User: The target is the ribosome-associated translation inhibitor RaiA from a Candidatus Woesearchaeota archaeon.

Target sequence: MKLTQPIIQYYGLEDLSAIDQATVKKISADYHKKIQRSLGKQTSLKVHIKTHDTEGKKRKYSVVLTAVAADRTFTSHLADWDINRALHKTFKYLDREILKKKRPEDVGIGGKSQRGWPKKKK

Starting antibody Fv, numbered sequentially along each chain: VH: EVQLQQSGAELVKPGSSVKISCKTSGDTSTSYRMNWVKQSHGKSLEWIGNIRPYRGTTRYNQKFKGKATLTVDKSSSTAYIQLNSLTSEDSAVYYCAREYYSDDDPFVDYFKYWGQGTTLTVSS VL: DIVMTQSPASLSASVGDTVTITCRASEFIAFDLTWYQQKQGGSPQLLVYAASKRADAVPSRFSGSGSGTQFSLKINRLQPEDFGTYYCQHDFGFPVAFGGGTKLEIK

The two are predicted to dock like this:
């Protein structure tokens, strides 16, 4: 029997401090709940972080997020000099990508209306 | 232009150790990781591990833990791989490769610069 | 570990042919896929990065495509200098891995 993959998978955290790893996991878990609610389906999330050394001991963090619900894949990526800022910005961009491609079936249980679909007469 | 110059071919006996060097000329930035890759005759490329030159931190493919040790001398811009307890299975060409990413696409690292390779022959 | 599977392992073709080499990742790697060319007796050389971006001075007859888990390298109008071995590679996670290679030979 094959082990079940975690719903949120992390890649590249080992270059981060223990505190930053915990913070990345907390932020990702909070956004994952929001994304899953927005799509109305079980959604897996991959959080990929690359840490690049630069001149003067500074580090640049590249974040790639991948969300998969059914056969749909959404991805976003941003880089920043602050890991928390990079992660928050990349999640906000991911949400924007999801909104651009929303389908009727993405409305949660109840399905009465589409996000952003007007109910009023125009 | 960045160039990676490796030390010359080695012919050694089983059980010995060898240290292969990789000197960087041109852009000697300490920002990019140096990678080491093994290619046995007629076989694919295997990633051994990498080292961050500025911090000295290493990461190894589990297959090569205990076999390979990666170091760097920042003052000479030279990276090293030491291979221990050599057997005929260690006979291969060894490459150093420096990764790169662009400012426009920092999300993909690729090996832009390769050394010429060092042939290691382990025979009795 | 993410496994990269290349097809075919070898391929015979004539100058002027068009060929396609494929690479499959065992897990989603987005666009973190690089192609290298290795000619007989030489080091691997960067050909395509980020799945589809040609490296400097690489002829336009080379084109990479794909994302996620399925990737291709297409070579139009093969030239004599194009024969050799092609490798795909990911750097999406550790360990970094290469495909098994595709040897492109003159028919």
């Amino acid at each position: 029997m094959k082990l079940t993959q975690p719903i949120i998978q992390y890649y590249g955290l080992e270059d981060l401090s223990a505190i930053d790893q915990a913070t990345v996991k907390k932020i990702s878990a909070d956004y994952h709940k929001k994304i899953q609610r927005s799509l109305g389906k079980q959604t897996s999330l991959k959080v990929h972080i690359k840490t690049h050394d630069t001149e003067g001991k500074k580090r640049k963090y590249s974040v790639v997020l991948t969300a998969v619900a059914a056969d749909r894949t959404f991805t976003s990526h941003l880089a920043d000099w602050d890991i928390n800022r990079a992660l928050h910005k990349t999640f906000k961009y991911l949400d924007r990508e999801i909104l651009k491609k929303k389908r009727p079936e993405d409305v949660g249980i109840g399905g009465k209306s589409q996000r952003g679909w007007p109910k009023k007469k125009k | 232009e960045v160039q990676l110059q490796q030390s010359g071919a080695e012919l050694v006996k089983p059980g010995s150790s060898v240290k292969i060097s990789c000197k960087t000329s041109g852009d000697t930035s300490t920002s990019y990781r140096m990678n080491w890759v093994k290619q046995s005759h007629g076989k694919s490329l295997e990633w051994i591990g990498n080292i961050r030159p500025y911090r000295g931190t290493t990461r190894y493919n589990q297959k090569f833990k205990g076999k390979a040790t990666l170091t760097v001398d920042k003052s000479s811009s030279t990276a090293y791989i030491q291979l221990n307890s050599l057997t005929s299975e260690d006979s291969a060409v060894y490459y150093c490769a420096r990764e790169y990413y662009s400012d426009d696409d920092p999300f993909v690292d690729y090996f832009k610069y390769w050394g010429q390779g060092t042939t290691l022959t382990v025979s009795s | 570990d993410i496994v990269m599977t290349q097809s075919p392992a070898s391929l015979s073709a004539s100058v002027g042919d068009t060929v396609t080499i494929t690479c499959r990742a065992s897990e989603f790697i987005a666009f973190d896929l690089t192609w290298y060319q290795q000619k007989q007796g030489g080091s691997p050389q960067l050909l395509v990065y980020a799945a589809s971006k040609r490296a400097d001075a690489v002829p336009s007859r080379f084109s990479g495509s794909g994302s996620g888990t399925q990737f291709s390298l297409k070579i139009n109008r093969l030239q004599p200098e194009d024969f050799g071995t092609y490798y795909c590679q990911h750097d999406f996670g550790f360990p970094v891995a290469f495909g098994g290679g595709t040897k492109l030979e003159i028919k």

Reply: Every structure and effect described here comes from computational prediction, not from measurement.

User: In the first trial, in what direction, if any, would tryptophan in place of heavy Tyr101 move binding?

Reply: Upward, the predictions say. In this CDR-H3 position, tyrosine rests against target His52. Tryptophan keeps that contact, adds a hydrogen bond to it and reaches target Thr54, so the larger ring probably covers this patch better. Heavy Asp103 also gains a salt bridge with target Lys60, while heavy Asp109 loses its hydrogen bond to His52. This design becomes the running best.

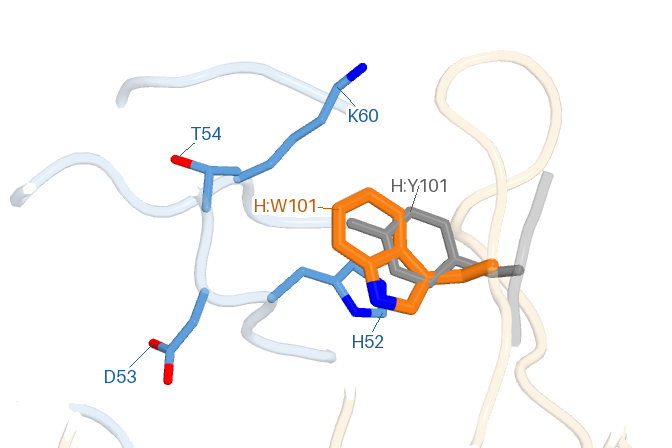
Tryptophan (orange) in place of heavy Tyr101 (gray), with target His52, Asp53, Thr54 and Lys60 in blue. These views use one predicted model apiece and draw its polar contacts as dashes; the discussion ignores those that don't recur across predictions.

User: How does glutamate in place of heavy Val108 affect recognition of the target?

Reply: Predicted recognition suffers. The valine only grazes target Lys50, and glutamate forms no lasting contact, despite its complementary charge. Neighbouring heavy Pro106 and Phe107 both lose their hold on target Ser62, which suggests that the mutation unsettles CDR-H3. Valine stays.

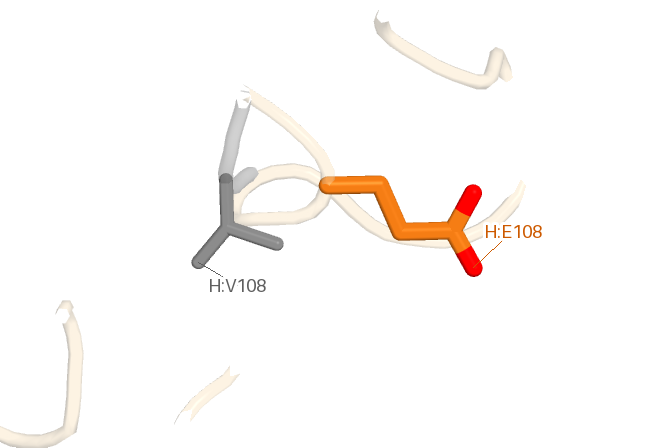
Glutamate in place of heavy Val108, with the old binder overlaid on the new pose and no target residue near enough to draw.

User: Describe the change in predicted affinity from aspartate in place of light Phe94.

Reply: Predicted affinity rises. Neither side chain makes a consistent contact with the target from this CDR-L3 position, so the contacts do not explain the gain. Asp94 joins Trp101 in the running best.

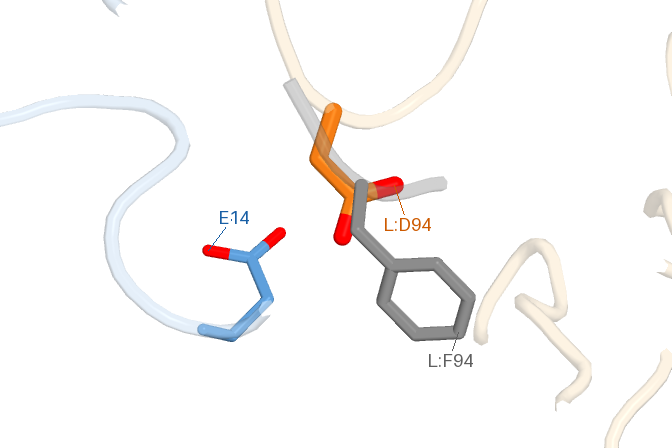
Aspartate in place of light Phe94, shown with target Glu14.

User: Which way would histidine in place of heavy Asp109 move binding?

Reply: In the model it stays about level. The aspartate's salt bridge with target Lys50 goes, but histidine lies against Lys50 and target His52 and hydrogen-bonds to the latter. Light Asp91 also picks up a salt bridge with Lys50, which may compensate. The running best keeps Asp109.

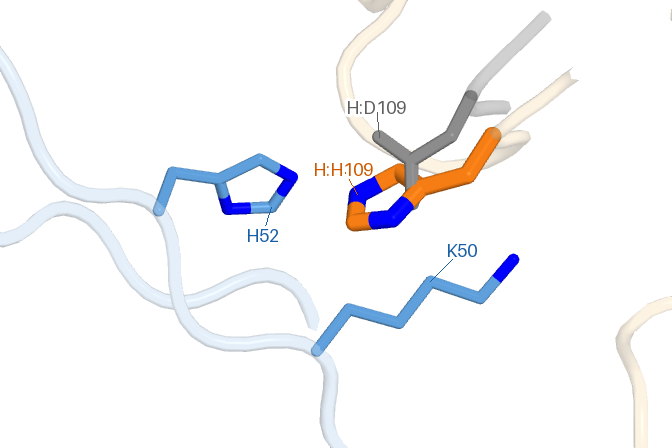
Histidine in place of heavy Asp109, with target Lys50 and His52.

User: Could you help me understand the effect on recognition of glutamate in place of light Asp32?

Reply: Predicted recognition looks essentially the same. Both acids form a salt bridge with target Lys50 from CDR-L1, and the longer glutamate also hydrogen-bonds to target His48. Light Phe92 trades target Val64 for Tyr11, among other shifts. Either length seems to serve when the charge is preserved, and Asp32 stays.

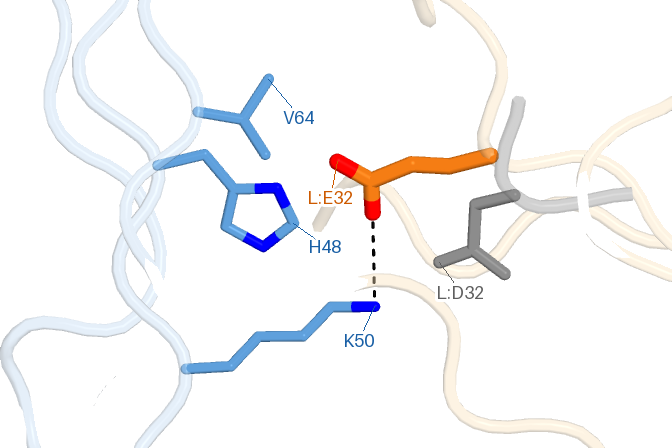
Glutamate in place of light Asp32, with target His48, Lys50 and Val64.

User: What happens to predicted affinity with tyrosine in place of heavy Ser31?

Reply: Predicted affinity holds steady. This CDR-H1 serine just brushes target Asp53, Thr54 and Glu55, whereas tyrosine settles against them. An aromatic ring may have little to gain on such a polar stretch. The mutation is not carried forward.

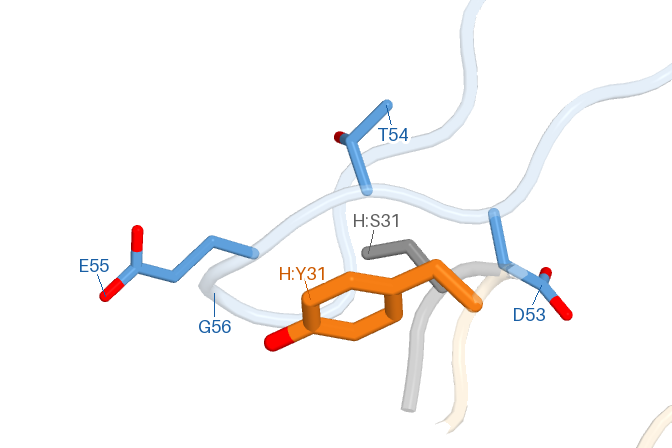
Tyrosine in place of heavy Ser31, with target Asp53, Thr54, Glu55 and Gly56.

User: Would histidine in place of heavy Thr30 move binding in either direction?

Reply: No, predicted binding stays put. The threonine, also in CDR-H1, has only a glancing contact with target Glu55, and histidine finds no regular partner. There seems to be little to lose here, and the running best is unchanged.

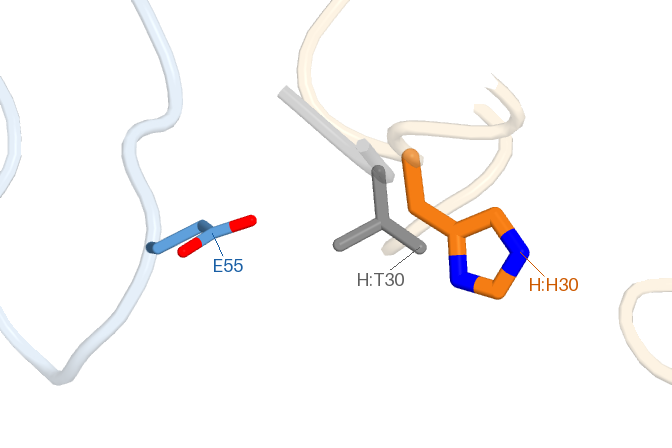
Histidine in place of heavy Thr30, with target Glu55.

User: And how is recognition affected by tryptophan in place of heavy Thr30?

Reply: Modelled recognition is much the same. Even this large ring fails to engage the target, and the faint touch on target Glu55 disappears. Together, the variants suggest that this position lies at the rim of the interface. Threonine remains.

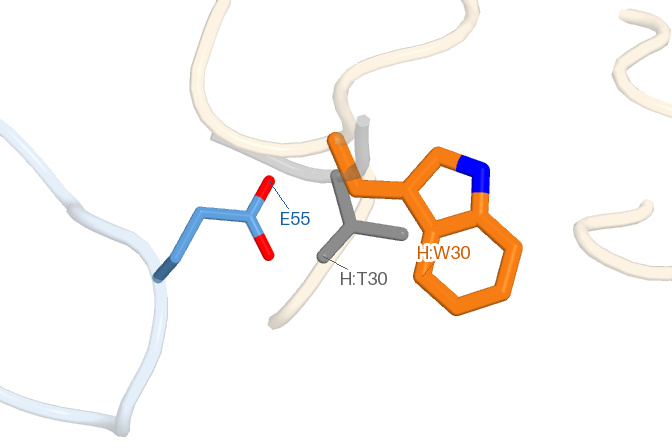
Tryptophan in place of heavy Thr30, with target Glu55.

User: Describe what histidine in place of light Phe31 does to predicted affinity.

Reply: Predicted affinity goes up. Phenylalanine leans on target His77 from CDR-L1, while histidine has no persistent contact. Elsewhere, light Phe28 loses target Thr66 and heavy Trp101 gains target Lys60. The binder may seat itself differently with a smaller, more polar ring here, though the contacts give no clear explanation. His31 enters the running best.

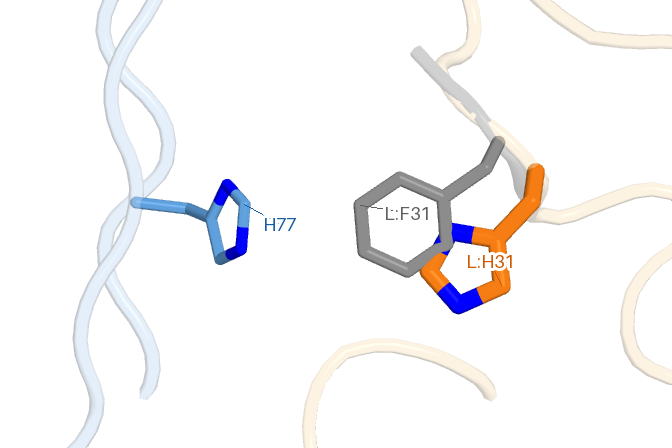
Histidine in place of light Phe31, with target His77.

User: In what direction, if any, would leucine in place of light Gly93 move binding?

Reply: Sharply downward, according to the prediction. Glycine makes no stable contact from CDR-L3, and leucine presses against target Tyr11 and His48. Some other contacts form, but heavy Pro106 loses its backbone hydrogen bond to target Ser62, and heavy Trp101 leaves target Lys60. The added bulk may displace the binder, or the loop may need a backbone shape that glycine allows. Gly93 is kept.

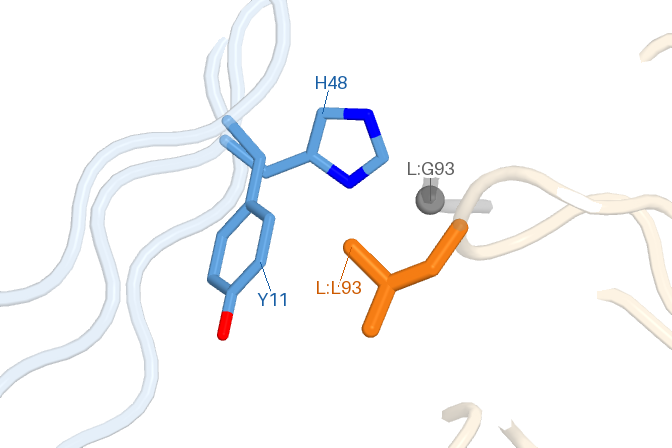
Leucine in place of light Gly93, with target Tyr11 and His48.

User: I wonder how proline in place of light Glu27 affects recognition.

Reply: Recognition is predicted to worsen. This CDR-L1 glutamate forms a salt bridge with target Lys46, which uncharged proline hardly reaches. Heavy Trp101 also slips off target Lys60. Losing the charge pair is the likely cost, although proline could also constrain the loop. The running best retains Glu27.

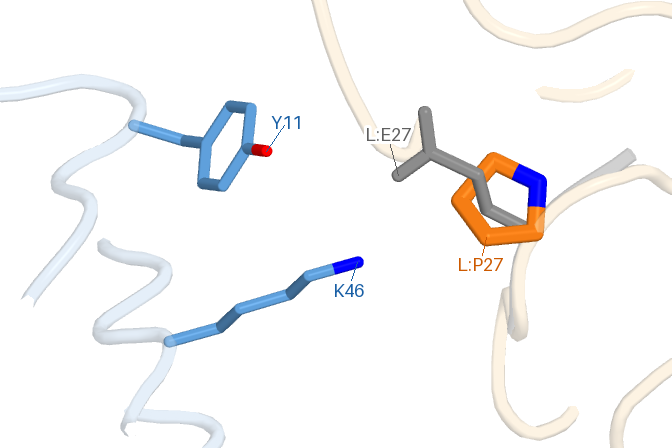
Proline in place of light Glu27, with target Tyr11 and Lys46.

User: How does predicted affinity change with asparagine in place of heavy Arg52?

Reply: Predicted affinity falls. From CDR-H2, the arginine forms salt bridges with target Asp15 and Asp53 and a hydrogen bond to the backbone of target Thr51, despite lying near positively charged target Arg59. Short, neutral asparagine manages only a hydrogen bond to Asp53. Heavy Arg33 takes over Asp15 and Thr51, apparently without making up the loss. Arg52 stays.

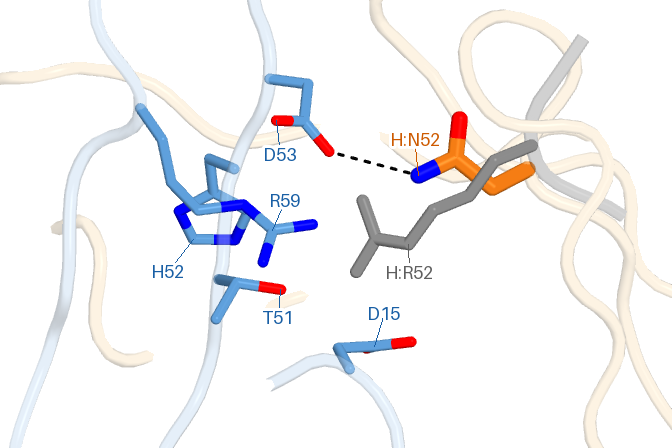
Asparagine in place of heavy Arg52, with target Asp15, Thr51, His52, Asp53 and Arg59.

User: Which way would tryptophan in place of heavy Asp103 shift binding?

Reply: Downward, in the model. The CDR-H3 aspartate lies against target Lys60 and pairs with its charge. Tryptophan spreads across target Thr54, Lys60 and Trp81, but the salt bridge is gone, and heavy Trp101 loses Thr54 and Lys60. The rings may be competing for the same surface. Asp103 is retained.

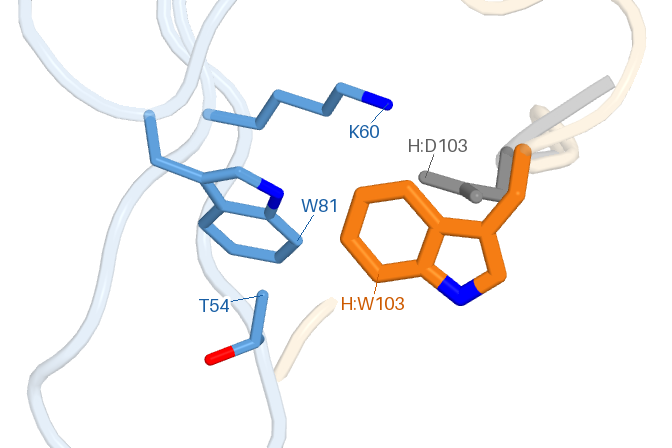
Tryptophan in place of heavy Asp103, with target Thr54, Lys60 and Trp81.

User: Help me understand what threonine in place of heavy Pro106 does to recognition.

Reply: Predicted recognition declines. In CDR-H3, the proline's backbone hydrogen-bonds to target His52 and Ser62, and the residue nestles against target Lys60 and Ala79. Threonine still hydrogen-bonds to His52 and Ser62 but gives up that close fit. Proline's ring probably supplies both packing and loop rigidity, and it remains in the running best.

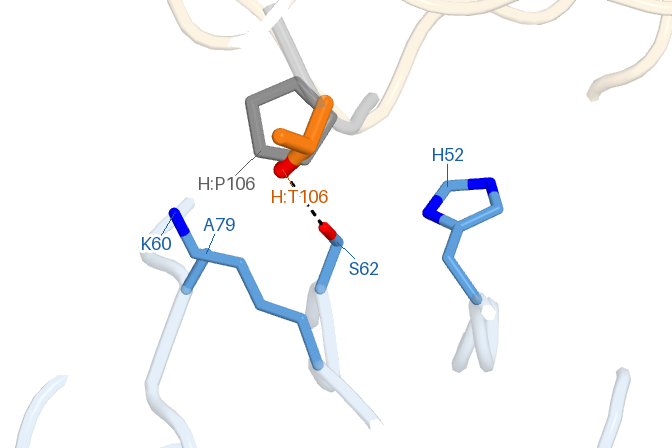
Threonine in place of heavy Pro106, with target His52, Lys60, Ser62 and Ala79.

User: Describe the change in predicted affinity from arginine in place of light Ala30.

Reply: Predicted affinity barely moves. Alanine does not engage the target, while arginine extends from CDR-L1 to target His77. Heavy Trp101 gains a hydrogen bond to target His52 but leaves target Lys60, and heavy Ser31 loses target Thr54 and Glu55. These changes may offset each other. Ala30 stays.

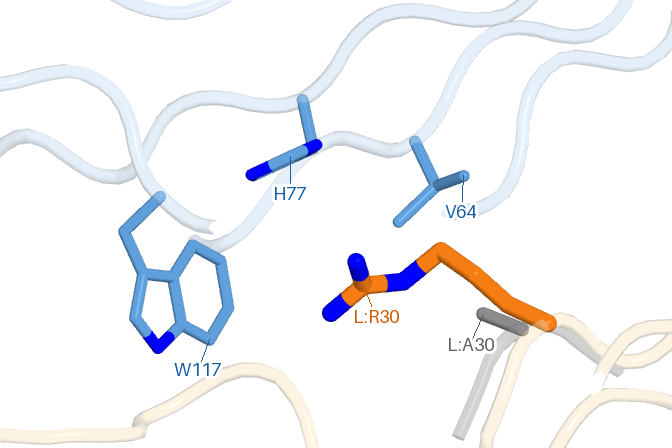
Arginine in place of light Ala30, with target Val64, His77 and Trp117.

User: In what direction would arginine in place of heavy Ser31 move binding?

Reply: In neither; predicted binding is about the same. In the running best, the serine touches target Thr54 and hydrogen-bonds to the backbone of target Glu55. Arginine lies along both and forms a salt bridge with Glu55, while heavy Pro106 loses target Ala79. As with tyrosine, extra contact on this polar stretch seems to add little. Serine is kept.

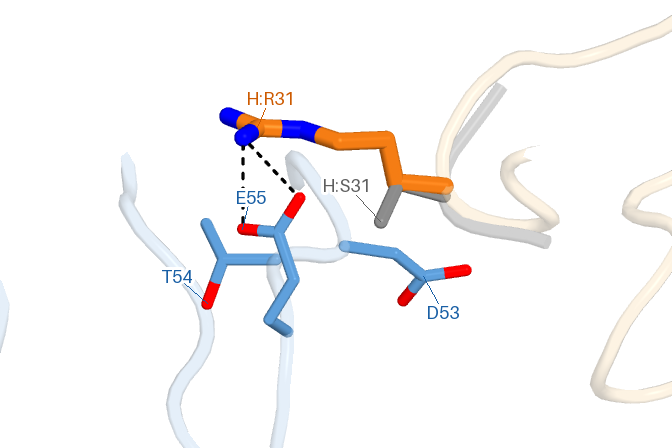
Arginine in place of heavy Ser31, with target Asp53, Thr54 and Glu55.

User: Which design is best overall, and what does this target want from a binder?

Reply: The best design carries heavy Trp101, light His31 and light Asp94. It is predicted to bind far better than the starting antibody, with moderate confidence in the modelled interface.

Its sequence is: VH: EVQLQQSGAELVKPGSSVKISCKTSGDTSTSYRMNWVKQSHGKSLEWIGNIRPYRGTTRYNQKFKGKATLTVDKSSSTAYIQLNSLTSEDSAVYYCAREYWSDDDPFVDYFKYWGQGTTLTVSS VL: DIVMTQSPASLSASVGDTVTITCRASEFIAHDLTWYQQKQGGSPQLLVYAASKRADAVPSRFSGSGSGTQFSLKINRLQPEDFGTYYCQHDFGDPVAFGGGTKLEIK

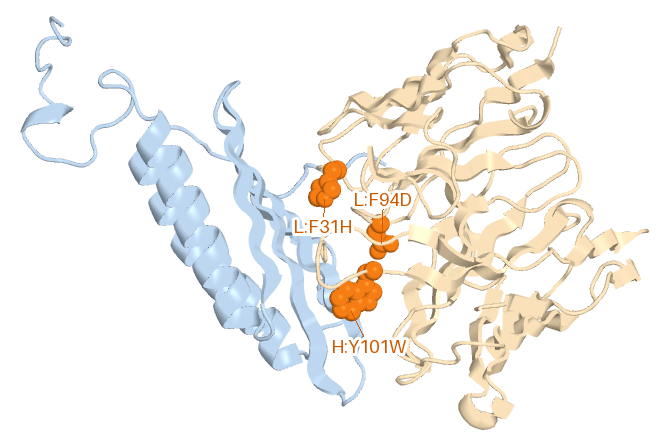
The whole final complex, with the target in pale blue, the binder in pale orange and the side chains that differ from the start as orange spheres.

The predictions favor a CDR-H3 fitted closely against the target's strands: a large aromatic at heavy 101 over target His52, Thr54 and Lys60, proline at heavy 106 and valine at heavy 108. Heavy Phe107 and light Phe92 add packing and backbone hydrogen bonds, to target Lys50 and His48 respectively, though neither was varied.

Around that core, they favor complementary charges: arginine at heavy 52 for target Asp15 and Asp53, and acids at heavy 103 for target Lys60 and light 27 for target Lys46. Target Lys50 pairs with light Asp32, where glutamate also serves, and heavy Asp109, where histidine is tolerated.

At light 31 and 94, the predictions prefer histidine and aspartate to phenylalanine, for unclear reasons, even though Asp94 ends up near the like charge of target Glu14. Larger side chains at heavy 30, heavy 31 and light 30 bring no predicted benefit. The changes to avoid are removing the charge pairs at heavy 52, heavy 103 or light 27, disturbing heavy 106 or 108, and above all putting a bulky residue such as leucine in place of light Gly93.